The target is polyhydroxyalkanoic acid synthase from Rhodothermales.

Target sequence: MPDIDLTRPHTLGRDGARRAADAVAARLKDEYRIRSEWSGDQLRVRGAGVKGELAVGEHDVRVTASLGLLARPFRNQLHREIERELDRALSHPA

Starting nanobody, numbered sequentially along the chain: AVQLQASGGGFVQPGGSLRLSCAASGFTVSSYVTGWFRQAPGKEREFVSYIRSGEGSTYYADSVKGRFTISRDNSKNTVYLQMNSLRAEDTATYYCAKLDLREILRNPEKGAYWGQGTQVTVSS

The predicted pose of the binder on its target:
């Protein structure tokens, strides 16, 4: 069972959502040094003590993540940060 | 420099109580998440309890909930773990740690700041 599991709807189409996912990944890299790599429509993310993915669909994006022992106390903080950044990116596609 | 000094361990019979202390220097305990972890021989280190920055909301592992209480004394810059109804499976080295999400994720080589452990042994 993942520590973070959220889904946000969008109307950008798959390509627009992929660009939004890239924007979120760039912010997570800048803020937390989280690295990312695409595999199909899934953007896999990795950091010290975090593993996850952003699954891009035509009408939504789903983010799941598992947190290591030291990051787990910050689950709610990270959840809110990702939700906020994803909402911003899906509203202002670059 | 950040330092954490864990103390208060010892030998105790099942059903007994111990109070662990974590005296901190180099940072203010109310400004960071501070937690207790434990490691029994041959096992991985496991979470016991956290106390959050600010208002100090607390979290407990299921195995200790109702028996252990984490608390904080800001005037002494110290975090405590009150351990009641101790069981043999609570035998472990107990560690306290300062946790900061940015430092944990941005500086994986540093990780959390750990104190030295204190041994708790629960045996008849």
């Amino acid at each position: 069972m993942p520590d973070i599991d959220l889904t946000r709807p969008h109307t950008l189409g798959r390509d627009g959502a992929r660009r939004a996912a890239d924007a979120v990944a760039a912010r997570l890299k800048d803020e937390y040094r989280i690295r990312s790599e695409w595999s199909g429509d899934q953007l896999r993310v990795r950091g010290a003590g975090v593993k996850g993915e952003l699954a891009v669909g035509e009408h939504d994006v789903r983010v799941t993540a598992s947190l290591g022992l030291l990051a787990r106390p910050f689950r709610n903080q990270l959840h809110r940060e990702i939700e906020r950044e994803l909402d911003r990116a899906l509203s202002h596609p670059a | 420099a950040v330092q954490l000094q864990a103390s208060g361990g010892g030998f105790v019979q099942p059903g007994g109580s111990l109070r662990l202390s974590c005296a901190a220097s180099g940072f203010t305990v109310s400004s960071y998440v501070t937690g207790w972890f434990r490691q029994a021989p041959g096992k991985e280190r496991e979470f016991v309890s956290y106390i959050r920055s600010g208002e100090g909301s607390t979290y407990y592992a299921d195995s200790v909930k109702g028996r252990f209480t984490i608390s904080r004394d800001n005037s002494k810059n110290t975090v405590y773990l009150q351990m009641n109804s101790l069981r043999a499976e609570d035998t472990a080295t107990y560690y306290c740690a300062k946790l900061d999400l940015r430092e944990i994720l941005r500086n994986p080589e540093k990780g959390a700041y750990w104190g030295q452990g204190t041994q708790v042994t629960v045996s008849s």

All structures and binding effects here are computed predictions; none comes from experiment.

## Round 1: S53A/G111P

The predicted effect of S53A/G111P on affinity is beneficial. In the binder's CDR3, P111 rests against target L70, where glycine made no lasting contact. Position 53 in CDR2 has no stable partner either way. The added nonpolar contact may help, but neither edit is tested alone. Both enter the parent sequence.

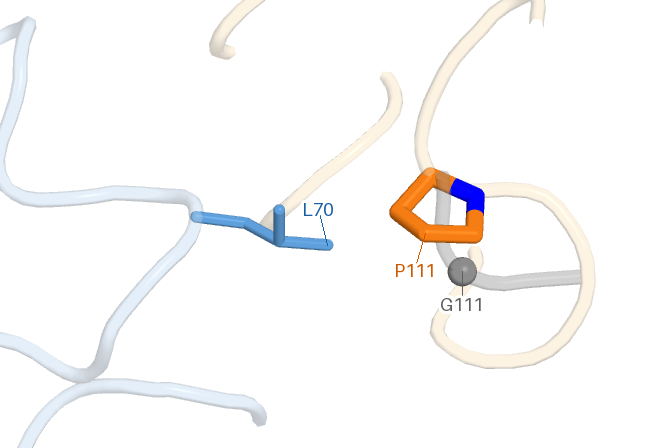
G111P beside target L70, with the old side chain gray, the new one orange and the target blue. In every panel, a dashed line is a polar contact in that particular model; only those that persist from model to model count as bonds in the text.

## Round 2: R52Y/I104P/R106L

With R52Y/I104P/R106L, binding would probably be severely compromised. In the parent sequence, I104 lies against target L70, A71 and F74, while R106 hydrogen-bonds to the backbone of target D30 and E31. The variant cannot be placed reliably. Disrupting these CDR3 contacts may outweigh any relief from removing the binder's R52 charge near target R80.

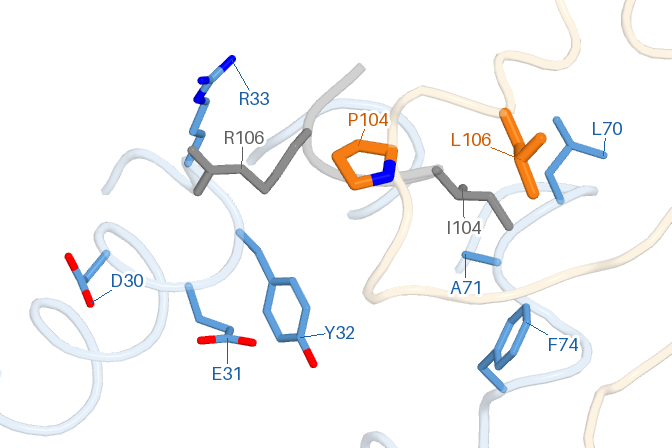
R106L and I104P overlaid on the parent pose, with target D30–R33, L70, A71 and F74.

## Round 3: Y59F/L99I/I104V

Checked in silico, Y59F/L99I/I104V looks like a downgrade. Binder I99 still meets target F74, and F59 only grazes target R72. The shorter V104 keeps target L70 and A71 but loses F74, and binder P111 leaves L70. Thinner nonpolar packing may be the cost.

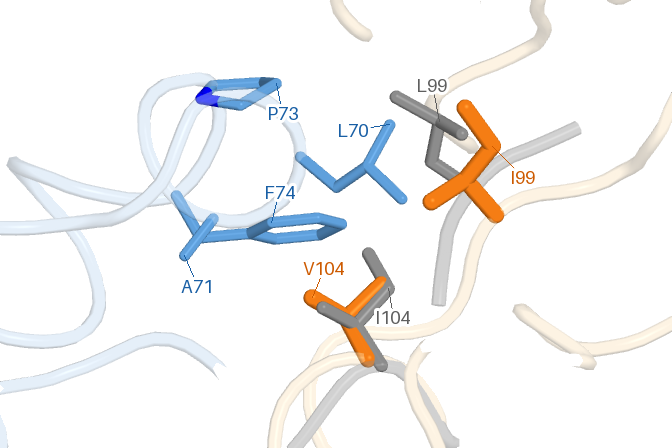
I104V and L99I with target L70, A71, P73 and F74.

## Round 4: I104V/L105V

The I104V/L105V mutant should bind less avidly than the parent sequence. Here V104 keeps all of isoleucine's partners. Binder V105 stays on target Y32, trades V50 for I34 and forms a backbone hydrogen bond with target A48. Leucine's longer reach may suit this spot better, though the contacts do not clearly explain the decline.

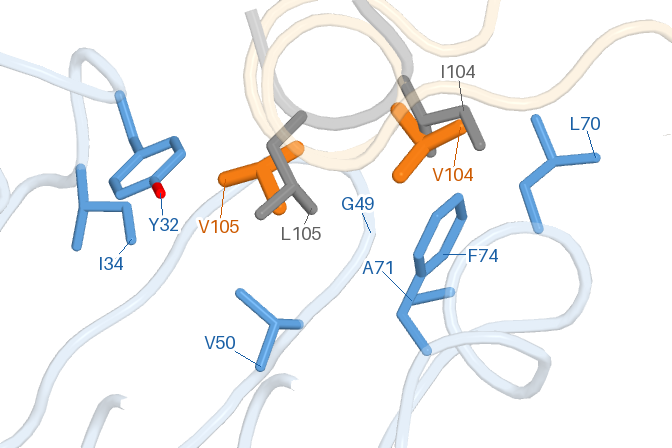
L105V and I104V with target Y32, I34, V50, L70, A71 and F74.

## Round 5: D100Q/R106Y

Predicted affinity after D100Q/R106Y stands far below that of the parent sequence. No dependable pose emerges. Binder D100 only brushed target F74, whereas R106 bonded to the target backbone at the end of a helix, so losing arginine is the likelier cause.

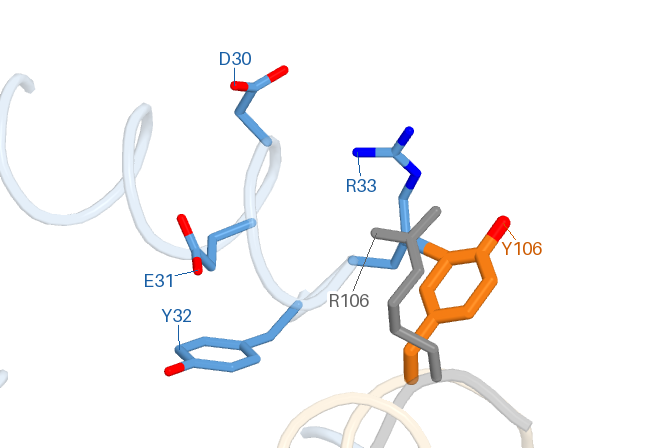
R106Y with target D30, E31, Y32 and R33.

## Round 6: Y50F/R52I/R106L

Given Y50F/R52I/R106L, modelled binding drops sharply. Binder L106 still touches target Y32 and R33, but the hydrogen bonds at this position disappear. In CDR2, F50 and I52 both contact target P73, and F50 adds L70, yet tyrosine's bond to the P73 backbone is gone. Binder L101 also leaves target Y32. Extra nonpolar contact apparently cannot make up for these losses.

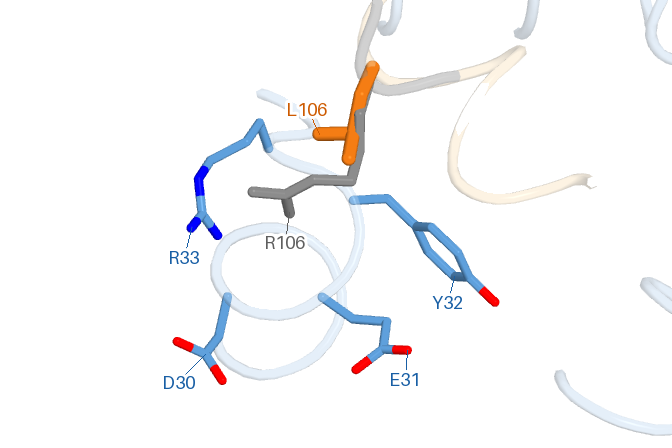
R106L with target D30, E31, Y32 and R33.

## Round 7: D100M/L101H

The expected effect of D100M/L101H on affinity is strongly detrimental. Unlike the peripheral D100, binder L101 nestles among target Y32, F74, Q77 and L78. The more polar histidine may fit this largely hydrophobic pocket poorly, although there is no trustworthy pose to show it.

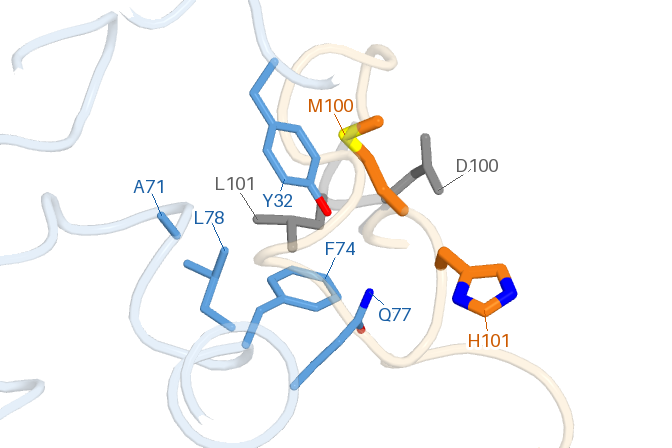
L101H and D100M overlaid on the parent pose, with target Y32, F74, Q77 and L78.

## Round 8: V33A/Y50L

If V33A/Y50L were made, binding would probably be compromised. A33 in the binder's CDR1 still reaches target F74. Binder L50 stays against target P73 but has no hydroxyl to bond with its backbone, and binder P111 loses target L70. The smaller side chains may leave a looser fit.

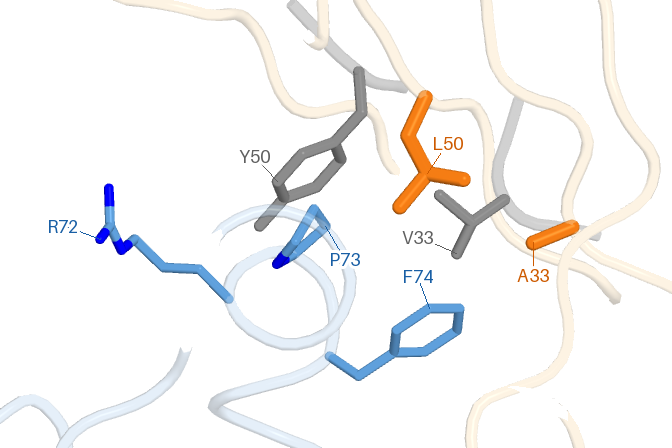
Y50L and V33A with target R72, P73 and F74.

## Round 9: Y50L/R102K

In silico, Y50L/R102K looks like a step down. Binder K102 preserves the salt bridge to target E31 and the contact with Y32, but not arginine's hydrogen bond to the E31 backbone. Binder L50 again gives up the bond to target P73. A new contact between binder Y59 and that proline seems too little to compensate.

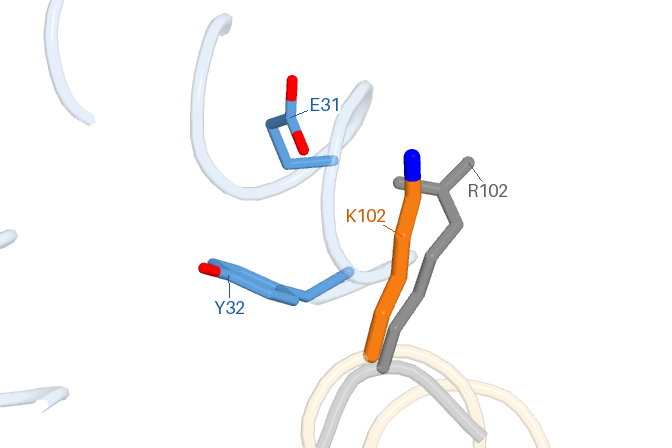
R102K with target E31 and Y32.

## Round 10: L101E/I104L/N107W

The L101E/I104L/N107W mutant should bind far less avidly than the parent sequence. Its placement is uncertain, so only the old contacts offer clues. Binder N107 hardly met target R33, and position 104 stays hydrophobic. L101E is the main suspect, since it would bury a charge among target Y32, F74 and L78.

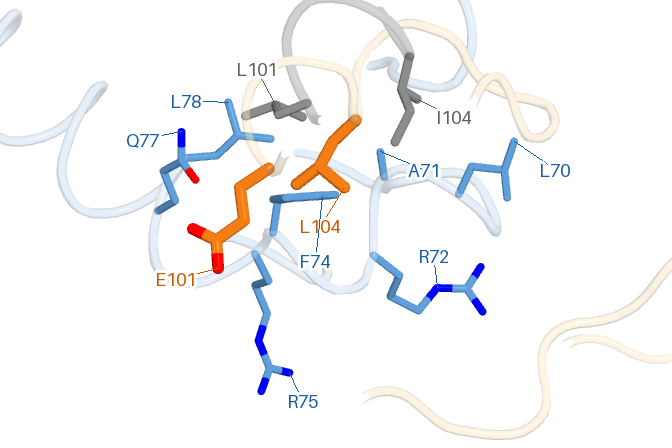
I104L and L101E overlaid on the parent pose, with target L70, A71, F74, Q77 and L78.

## Round 11: L99M/I104V/A112G

Computed affinity after L99M/I104V/A112G stands far above that of the parent sequence. Binder M99 keeps target F74 and also reaches L70, plausibly because methionine is longer and more flexible. V104 holds target L70 and A71 but releases F74, and binder position 112 has no lasting contact before or after. I104V also appears in weaker variants, which points toward the other edits without isolating either. All three join the parent sequence.

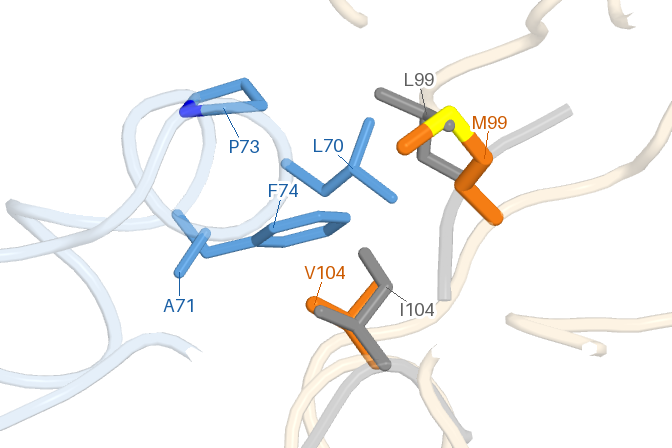
I104V and L99M with target L70, A71, P73 and F74.

## Round 12: Y59M/V104L/R106Y

Given Y59M/V104L/R106Y, predicted binding falls steeply. Binder M59 touches target L69 as tyrosine did, and L104 regains target F74. Binder Y106, however, retains only packing against target R33, losing E31, Y32 and the hydrogen bonds. Its ring probably cannot replace arginine's grip on the backbone.

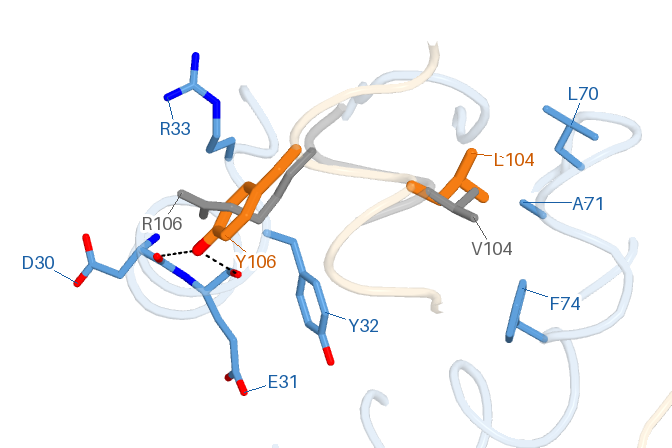
R106Y and V104L with target D30–R33, L70, A71 and F74.

## Round 13: V104M/R106L

The modelled effect of V104M/R106L on affinity is highly detrimental. Binder M104 meets the same target residues as valine, L70 and A71. L106 again forfeits the hydrogen bonds, while binder M99 loses target L70 and binder L101 loses target Y32. This suggests a wider loosening of CDR3.

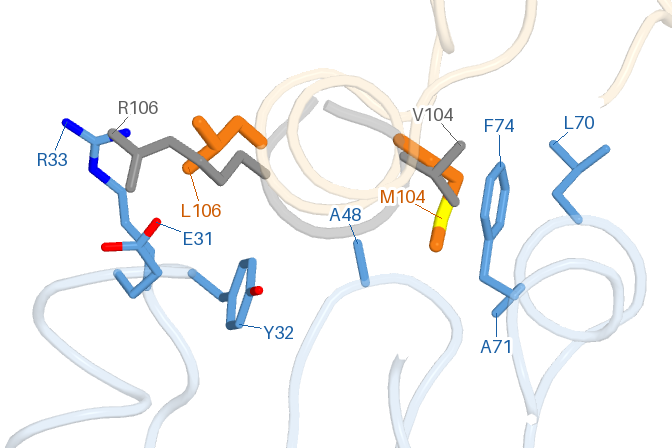
R106L and V104M with target E31–R33, L70, A71 and F74.

## Round 14: L101F/L105V

With L101F/L105V, binding would probably be much weakened. The bulkier F101 stays in its pocket but loses target Q77, and V105 again swaps target V50 for I34. Binder R106, though unedited, loses its bond to target D30 and its packing on E31. Changing these side-chain shapes may therefore displace the loop.

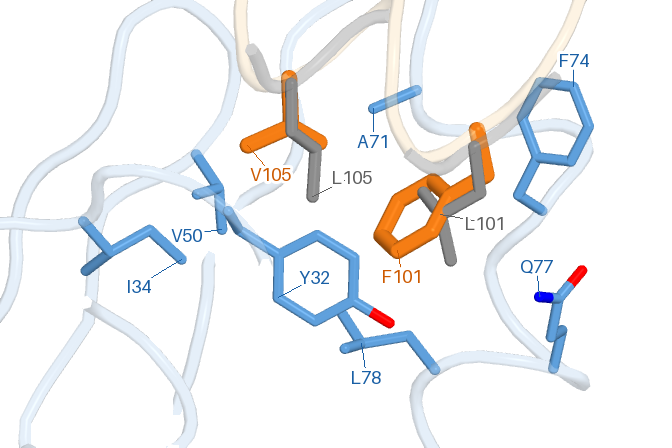
L101F and L105V with target Y32, I34, V50, F74, Q77 and L78.

## Round 15: Y59V/L105V/R106E

Checked computationally, Y59V/L105V/R106E looks like a major downgrade. Binder E106 forms a salt bridge with target R33 but abandons the bonds to the target backbone. V105 leaves target Y32, gaining I34 and backbone bonds to A48 and G49. Binder V59 loses target L69, and nearby framework contacts rearrange. Matching the charge of R33 appears insufficient to offset the losses.

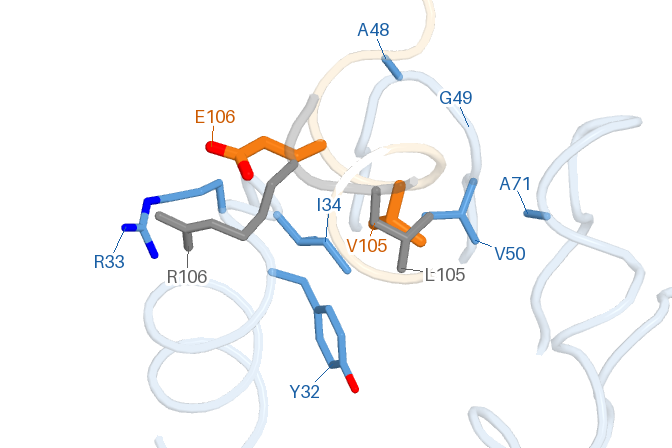
L105V and R106E with target Y32–I34 and A48–V50.

## Round 16: R102P/L105Y/P108L

The R102P/L105Y/P108L mutant is expected to bind much less avidly than the parent sequence. It has no convincing pose. Proline removes the salt bridge to target E31, tyrosine may crowd target Y32 and V50, and leucine replaces the rigid ring resting on target A48. Any of these could unsettle CDR3.

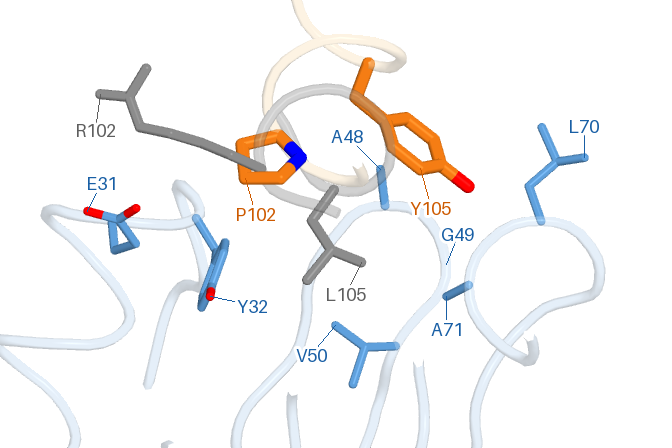
L105Y and R102P overlaid on the parent pose, with target E31, Y32 and A48–V50.

## Round 17: Y50M/R52E/D100E

Predicted affinity after Y50M/R52E/D100E stands above that of the parent sequence. Binder M50 spans target L69, L70 and P73, where tyrosine met only P73. E52 stays on that proline without arginine's bond to its backbone, and E100 still only skims target F74. Binder Y59 gains target P73, and binder V104 regains F74. Broader nonpolar coverage may explain the gain, as may reversing a charge earlier seen near target R80. All three edits are kept.

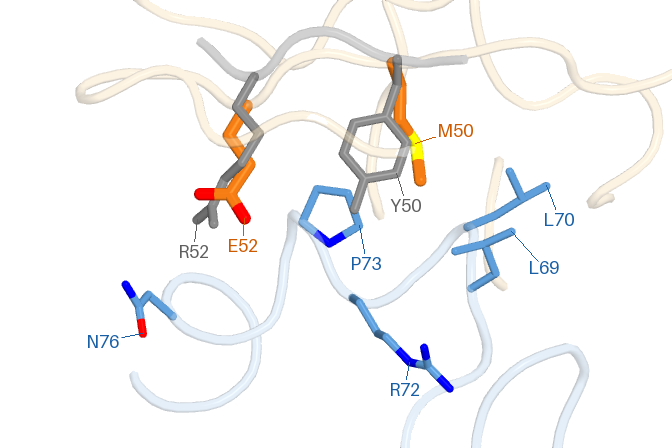
Y50M and R52E with target L69, L70, R72, P73 and N76.

## What the target wants

The best design carries Y50M/R52E/S53A/L99M/D100E/I104V/G111P/A112G. It is predicted to bind far better than the starting nanobody, and its interface is modelled with confidence.

Final sequence: AVQLQASGGGFVQPGGSLRLSCAASGFTVSSYVTGWFRQAPGKEREFVSMIEAGEGSTYYADSVKGRFTISRDNSKNTVYLQMNSLRAEDTATYYCAKMELREVLRNPEKPGYWGQGTQVTVSS

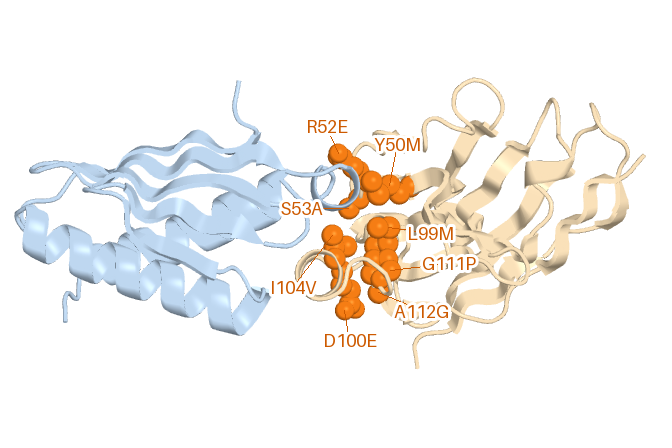
The final complex, with the target pale blue, the binder pale orange and side chains that differ from the start as orange spheres.

The predictions favor broad nonpolar coverage of target L69, L70, A71, P73 and F74. The binder supplies it through flexible methionines at 50 and 99, supported by V33, F47, Y59 and V104. They also favor leucines at binder 101 and 105, both against target Y32, and retain P108 against target A48.

At the polar edge, they favor arginine at binder 102 for its salt bridge to target E31, and at 106 for its hydrogen bonds to the backbone of target D30 and E31. Every variant replacing R106 fares far worse, even though this arginine sits near the like charge of target R33.

The predictions also argue against polar, charged or aromatic residues at binder 101, valine or tyrosine at 105, leucine at 50, and proline at 102 or 104. Because the edits always come in groups, each of these preferences remains an inference.